Designing an antibody against a bacterial HicB antitoxin

A surface that mixes charged and oily groups poses a double problem. A binder has to cover the nonpolar patches, yet find a new partner for any charge it strips of water. This site, on a bacterial HicB family antitoxin from a type II toxin-antitoxin system, is such a mixture, spread over helix, strand and loop.

The target sequence is: MKESALYAKIVEWSEEDQCFVGSAPGLVYGGCHGLDEKEVFDKLCQIVDEIIQLYHQEGKSLPPPTAGRDLANSLQQIA

The starting antibody Fv, with its heavy and light variable domains, is: VH: QVQLVQSGAEVKKPGASVKVSCKASGYDIKYYDIHWVRQAPGQGLEWMGYIDPSNGATKYNEKFKGKATMTSDTSASTAYMELSSLRSDDTAVYYCARTNGGVLMFSYWGQGTTVTVSS VL: DIVMTQSPSTLSASVGDRVTITCKASQSIDGYLAWYQQKPGKAPKLLISDATTLQSGVPSRFSGSGSGTEFTLTISSLQPDDFATYFCQQVKSFPWTFGQGTKLEIK

In silico complex, binder last:
């Protein structure tokens, strides 16, 4: 569950699709949709959990984190 | 584990209707669209449309508007597709399918439901 | 609608052969292409997503390449289990469309 929190989740309005679309950069783009932002965010949380489980099942390392203050601290070490 | 289990084969006469079911297990169906795909005998695959079980919204391939009606019952974890005014060229195998969260392509398929329309 | 055209429609090959199946889109679909394998009486099985990404559990002898309008599925050394029908699918634009299929038969 905490692994899901490492990934930014974006819900945005799509003029082309006339609905909200959920994405998690680095994991999935446009993986869910709907007319209610909160429902789309809920769907997106479930989808991110499923993707993380797929990485574990395949023995793959997760993509780099995209969310939170830990990312900002990591970028400071590079500079 | 995600499974999609469809209702059994149907034999219908022209003019009748049929309702195919697709029962989902291993996940809550409100989180994912259910798509329907047709395969006529000896032919390729045709995408028919999808339903969003969370709100009942649908998108149809224009070819099947008026022929197919997609519905769902979230409490029964089941999606349905009804074909109306059946003709012999509606004879086909009908699949339900779902994407996985990481790709927008069909990772999960039902076993297929054969609908035969004959006099 | 985006038309997907596969070639060849039928391909005869022997175990151990390298085979290539081509899929052409009537307009650019970027990399939004899937490849499926289907055996008689069974549902299709996803092999390749996003034109090049091999799915879990699919043997490494399968590979996908291409972008834009032309795509290929390659089996580097054909095995008995690979005799099946193969479909491409675009997921760039609705209606999502499939190629007409390529039947791979034992020579």
């Amino acid at each position: 569950m905490k692994e899901s929190a490492l990934y930014a989740k974006i819900v945005e309005w799509s003029e082309e699709d006339q609905c909200f679309v959920g994405s998690a950069p680095g994991l999935v783009y446009g993986g869910c949709h709907g007319l209610d932002e909160k429902e789309v965010f809920d769907k997106l949380c479930q989808i991110v959990d499923e993707i993380i489980q797929l990485y574990h099942q395949e023995g793959k390392s997760l993509p780099p984190p995209t969310a939170g203050r830990d990312l900002a601290n990591s970028l400071q070490q590079i500079a | 584990q995600v499974q999609l289990v469809q209702s059994g084969a149907e034999v219908k006469k022209p003019g009748a209707s049929v309702k195919v079911s697709c029962k989902a297990s291993g996940y809550d169906i409100k989180y994912y669209d259910i798509h329907w795909v047709r395969q006529a005998p000896g032919q390729g695959l045709e995408w028919m449309g999808y339903i969003d079980p969370s709100n009942g919204a649908t998108k149809y391939n224009e070819k099947f508007k008026g022929k197919a009606t997609m519905t769902s019952d979230t409490s029964a974890s089941t999606a349905y597709m009804e074909l109306s005014s059946l003709r012999s060229d509606d004879t086909a195998v009908y699949y339900c399918a779902r994407t996985n969260g990481g790709v927008l392509m069909f990772s999960y398929w039902g076993q297929g439901t054969t609908v035969t329309v004959s006099s | 609608d985006i038309v997907m055209t596969q070639s060849p429609s039928t391909l005869s090959a022997s175990v151990g052969d390298r085979v290539t199946i081509t899929c052409k889109a009537s307009q650019s679909i970027d990399g939004y292409l899937a490849w499926y394998q289907q055996k008689p009486g069974k549902a299709p099985k996803l092999l390749i997503s996003d034109a090049t990404t091999l799915q879990s559990g699919v043997p490494s002898r399968f590979s996908g390449s291409g972008s834009g309008t032309e795509f290929t599925l390659t089996i580097s050394s054909l095995q008995p289990d690979d005799f099946a029908t193969y479909f491409c699918q675009q997921v760039k634009s609705f209606p999502w469309t499939f190629g007409q299929g390529t039947k791979l038969e034992i020579k």

All structures and binding effects described here are computed predictions, and none has been measured. Residues are numbered sequentially along each chain, not by an antibody convention. Each variant is made from the current lead, the best design so far, and compared with it.

1. What does heavy A57G do? The variant scores about level with the starting design, which remains the current lead. Position 57 lies in CDR-H2, and neither alanine nor glycine keeps up a contact with the target there, so the lost methyl group seems to matter little.

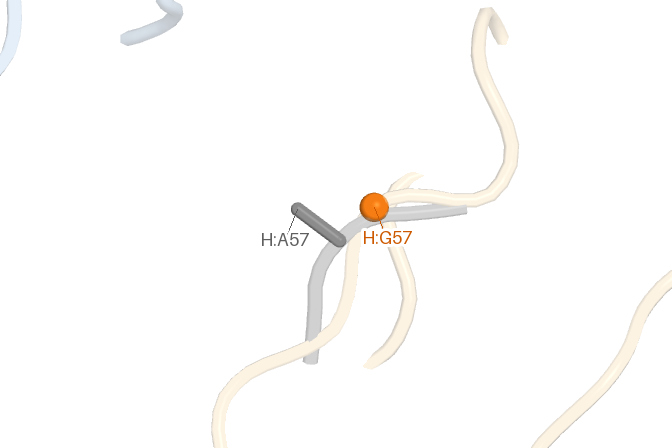
Heavy A57G has no target residue near enough to draw; in the close-ups, old side chains are gray, new ones orange and target residues blue. Here and below, any dashes link polar atoms that lie close in one sampled model; only those that persist from model to model count as bonds in the text.

2. How do heavy Y50T, G101D and L104I fare together? They are predicted to impair binding and are dropped. In the current lead, heavy Tyr50 rests against target His33. In CDR-H3, the Gly101 backbone hydrogen-bonds to target Glu50, while Leu104 grazes target Tyr29, Gly30 and Gly31. The variant cannot be placed reliably, so its contacts are unknown. An aspartate near that glutamate could be repelled, but any of the three substitutions may contribute.

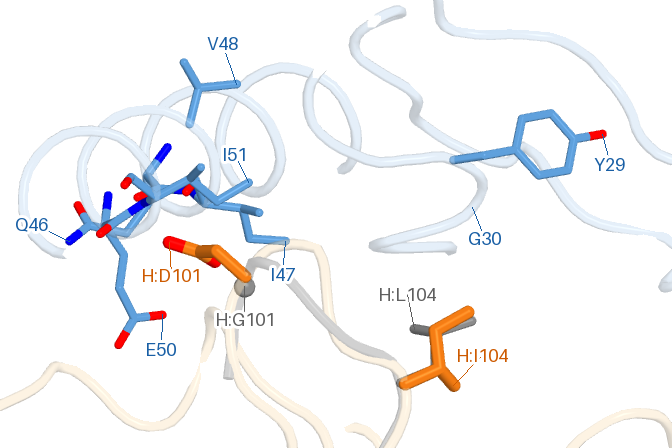
Heavy G101D and L104I are overlaid near target Tyr29, Gly30, Ile47, Glu50 and Ile51.

3. What about heavy D33I, N100Y and G102Y? This variant scores below the current lead and is set aside. Heavy Asp33, in CDR-H1, hydrogen-bonds to target His33, which an isoleucine side chain cannot do. In CDR-H3, Asn100 brushes target Glu50 and Leu54, and Gly102 brushes target Leu27 and Ile51. Two added rings might crowd that loop, although no dependable arrangement emerges to show it.

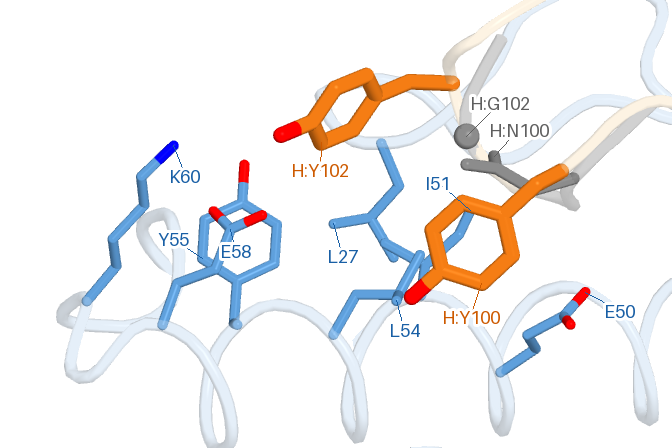
Heavy N100Y and G102Y are overlaid beside target Leu27, Glu50, Ile51, Leu54 and Tyr55.

4. What follows from heavy T99D alone? The antibody is less likely to bind, by the model, so threonine stays. This CDR-H3 residue has no lasting target contact, and the variant's position on the target is uncertain. Contacts do not explain the result; the new charge may disturb the loop's shape.

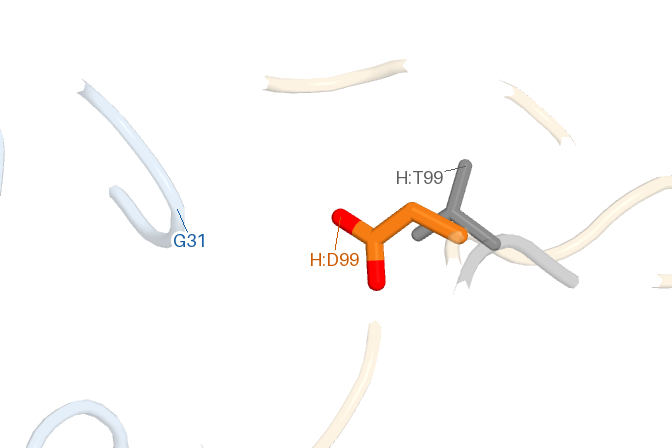
Heavy T99D is shown with target Gly31.

5. How does the design respond to heavy Y32K, D33K and R98F? The trio is predicted to impair binding and is not kept. In the current lead, heavy Tyr32 lies against target Ile47 and hydrogen-bonds to target Glu50, heavy Arg98 forms a salt bridge with that same glutamate, and heavy Asp33 bonds to target His33. The variant has no trustworthy placement. Replacing all these polar partners is a plausible cause, though their individual costs cannot be separated.

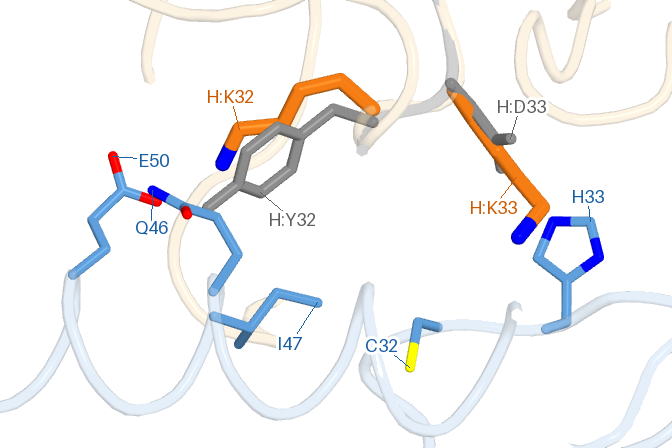
Heavy Y32K and D33K are overlaid near target Cys32, His33, Gln46, Ile47 and Glu50.

6. What happens with heavy Y31I? Predicted binding is essentially unchanged, and the current lead keeps its tyrosine. That CDR-H1 residue sits against target Asp42, Lys43 and Gln46 and hydrogen-bonds to the aspartate. Isoleucine gives up the bond and touches target Gln46 and Ile47. Nonpolar contact a little farther along the helix may offset what is lost.

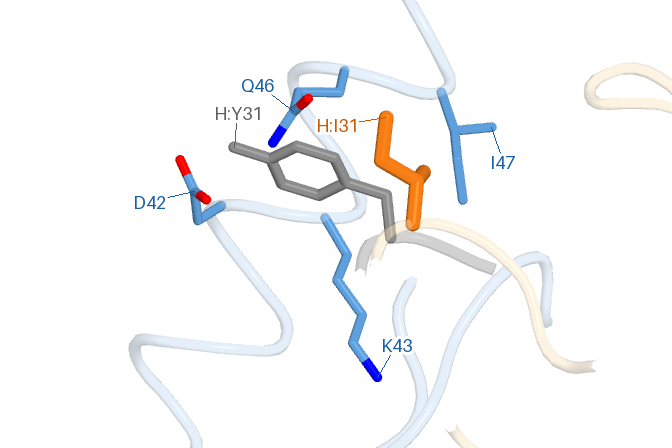
Heavy Y31I appears with target Asp42, Lys43, Gln46 and Ile47.

7. And heavy Y50L? By the model, this variant is about as likely to bind as the current lead, which stays in place. The CDR-H2 tyrosine leans on target His33, whereas leucine makes no persistent contact. That particular ring contact therefore appears to contribute little.

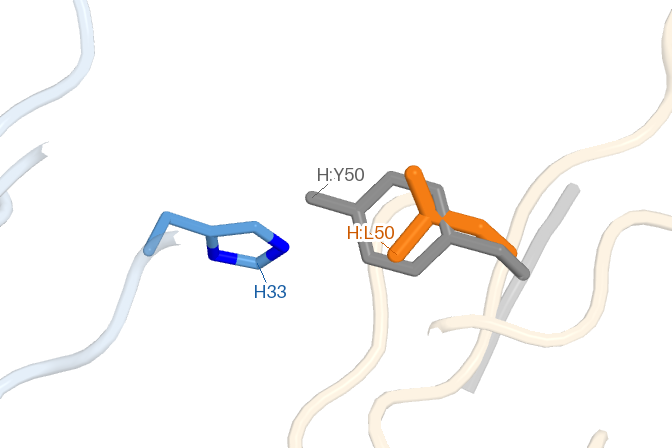
Heavy Y50L is drawn beside target His33.

8. What is the effect of heavy K30W? It is predicted to improve binding, and the variant becomes the current lead. Lysine at this CDR-H1 position only skims target Asp42 and Lys43. Tryptophan settles against both and reaches target Glu39, while heavy Tyr32 gains contact with target Gln46. Charged side chains have nonpolar stems, and a broad indole ring probably covers these better than a flexible lysine does. Removing a positive charge near target Lys43 may also help.

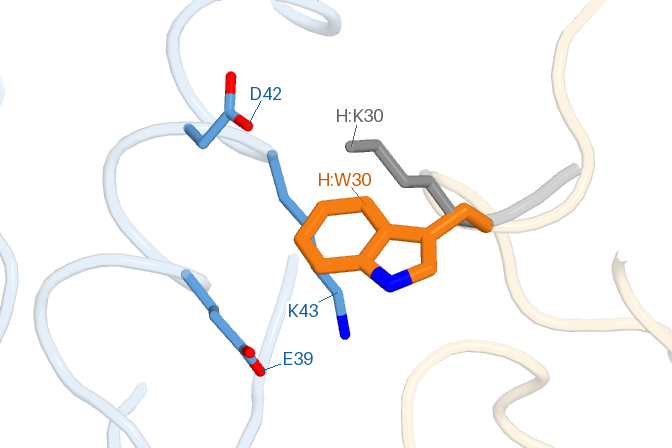
Heavy K30W is shown with target Glu39, Asp42 and Lys43.

9. What comes of heavy W30K and G101R with light I29D? The variant scores far below the current lead and is discarded. It removes the tryptophan covering target Glu39, Asp42 and Lys43, and replaces the glycine whose backbone bonds to target Glu50. Light Ile29, in CDR-L1, has no stable target contact to lose. With three substitutions and no reliable bound structure, the loss cannot be assigned to any one.

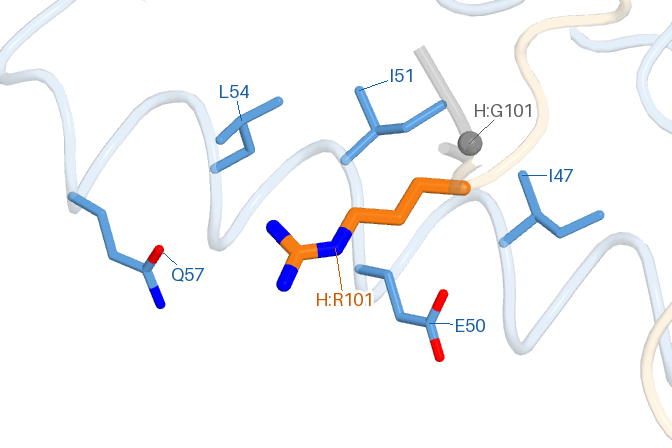
Heavy G101R is drawn with target Ile47, Glu50, Ile51, Leu54 and Gln57.

10. What does heavy G101R do by itself? It makes the antibody far less likely to bind, by the model, and the current lead stands. Again the complex is too uncertain to read new contacts from. Arginine might seem a natural partner for target Glu50, but the existing hydrogen bond comes from the backbone. In this version of CDR-H3, a long side chain may not fit where glycine does.

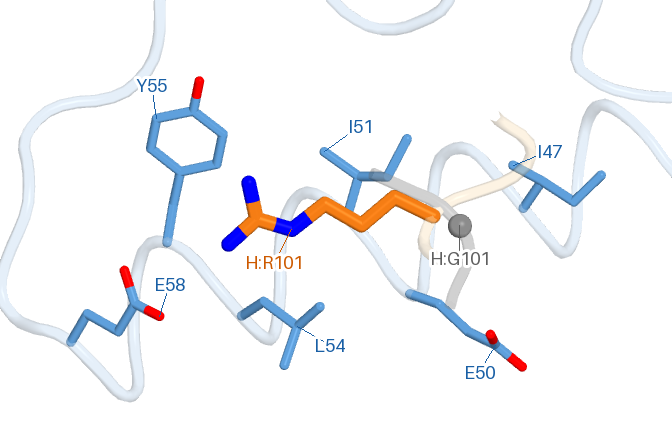
Heavy G101R appears among target Ile47, Glu50, Ile51, Leu54, Tyr55 and Glu58.

11. What if heavy G101R comes with heavy F106K and light P95T? This variant scores far above the current lead and replaces it, carrying all three substitutions forward. The antibody shifts on the target. In CDR-H3, Phe106 has no regular target contact, but Lys106 lies against target Leu54 and forms a salt bridge with target Glu58, using both its hydrocarbon stem and its charged tip. Heavy Arg101 trades glycine's bond to target Glu50 for one to the target Gly30 backbone, and touches target Gly31. Heavy Val103 gains a backbone-to-backbone hydrogen bond with target Leu27 and contact with target Leu27 and Tyr29, while heavy Asn100 leaves target Leu54. Light position 95, in CDR-L3, has no sustained contact before or after. The shift may be what accommodates arginine, and the lysine is an appealing explanation for the gain, but this variant isolates neither.

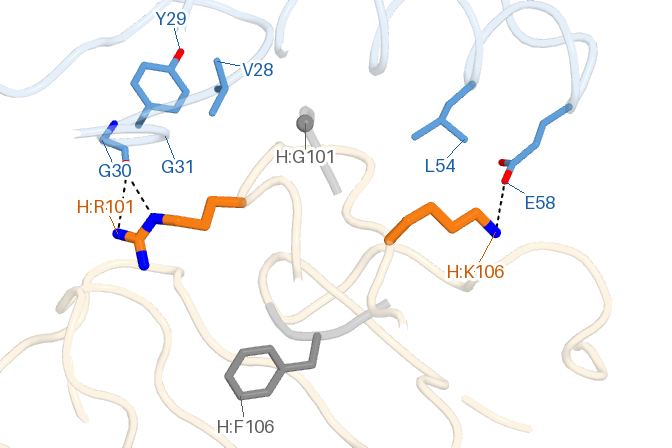
Heavy G101R and F106K are overlaid near target Val28, Tyr29, Gly30, Gly31, Leu54 and Glu58.

12. How does heavy R98Y fare? It is predicted to impair binding, so arginine is retained. At the base of CDR-H3, Arg98 forms a salt bridge with target Glu50, whereas tyrosine finds no lasting partner. Heavy Tyr31 also loses its contact with target Asp42. This single substitution suggests that the glutamate is better served by a positive charge than by a neutral ring.

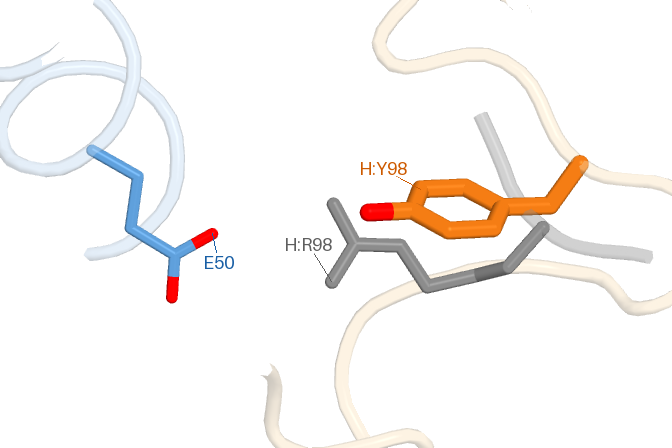
Heavy R98Y is shown with target Glu50.

13. What does the reversal heavy R101G bring? The variant is more likely to bind, by the model, and becomes the current lead. Glycine loses arginine's bond to target Gly30 and only grazes target Gly31, and heavy Val103 gives up its contacts with target Leu27 and Tyr29. In exchange, heavy Met105 settles onto target Leu54 and Tyr55. Glycine may free the loop to make this nonpolar contact with the helix. The earlier gain evidently does not need arginine, leaving heavy F106K, light P95T or both as its source.

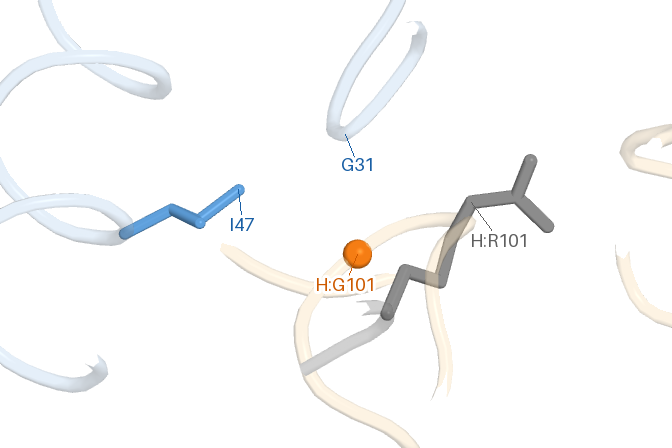
Heavy R101G is overlaid beside target Gly31 and Ile47.

14. What results from heavy Y31R and D33M with light F94Y? They are predicted to impair binding severely, and none is kept. In the current lead, heavy Tyr31 lies on target Asp42, Lys43 and Gln46, and heavy Asp33 bonds to target His33. Light Phe94, in CDR-L3, nestles among target Asp17, Val21, Gly30, Cys32 and His33. Methionine cannot reproduce aspartate's bond, and an added hydroxyl might crowd the phenylalanine's niche. Both ideas are tentative, since the substitutions come together and the variant has no convincing placement.

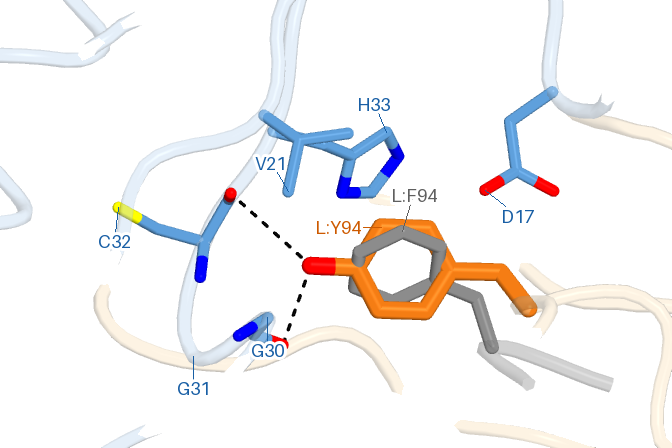
Light F94Y is drawn with target Asp17, Val21, Gly30, Gly31, Cys32 and His33.

15. How do heavy W30K, T99D and L104I compare? The variant scores below the current lead and is dropped. Tryptophan's contacts with target Glu39, Asp42 and Lys43 shrink to a faint touch of lysine on target Lys43. Heavy positions 99 and 104 hold no consistent contact in either design. Heavy Tyr32 loses its packing against target Gln46 and Glu50, although heavy Met105 gains contact with target Glu58. The result agrees with tryptophan's earlier benefit, but T99D, already unfavorable alone, may share the blame.

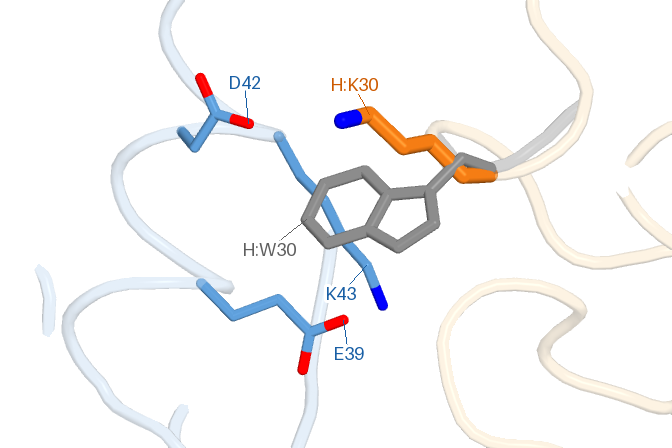
Heavy W30K appears with target Glu39, Asp42 and Lys43.

The best design overall is variant 13, which carries heavy K30W, heavy F106K and light P95T. It scores far above the starting design, and its interface is predicted with confidence.

Its sequence is: VH: QVQLVQSGAEVKKPGASVKVSCKASGYDIWYYDIHWVRQAPGQGLEWMGYIDPSNGATKYNEKFKGKATMTSDTSASTAYMELSSLRSDDTAVYYCARTNGGVLMKSYWGQGTTVTVSS VL: DIVMTQSPSTLSASVGDRVTITCKASQSIDGYLAWYQQKPGKAPKLLISDATTLQSGVPSRFSGSGSGTEFTLTISSLQPDDFATYFCQQVKSFTWTFGQGTKLEIK

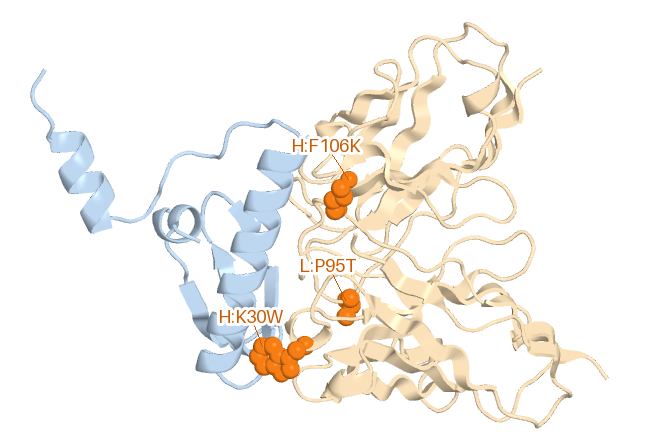
The final complex shows the target in pale blue and the binder in pale orange, with side chains that differ from the start as orange spheres.

What does this target want from a binder? Along its helix, the predictions favor broad side chains from CDR-H1: heavy Trp30 over target Glu39, Asp42 and Lys43, followed by heavy Tyr31 and Tyr32. They favor positive partners for two glutamates, with heavy Arg98 at target Glu50 and heavy Lys106 at target Glu58, although that lysine is only ever tested alongside light Thr95. Nonpolar side chains supply further cover: heavy Met105 on target Leu54 and Tyr55, heavy Val103 on target Val28, and light Phe94 beside target Val21 and Cys32. Heavy Asp33 bonds to target His33, and heavy Asp52 and Ser54 to target Lys43, though no variant tests these individually.

In the starting design, the predictions tolerate heavy Ile31, Leu50 or Gly57 without any clear gain. They favor glycine at heavy 101, where arginine scores lower in both settings that isolate it. They argue against aspartate at heavy 99, tyrosine in place of heavy Arg98, a return to lysine at heavy 30, and replacing several established contact residues at once.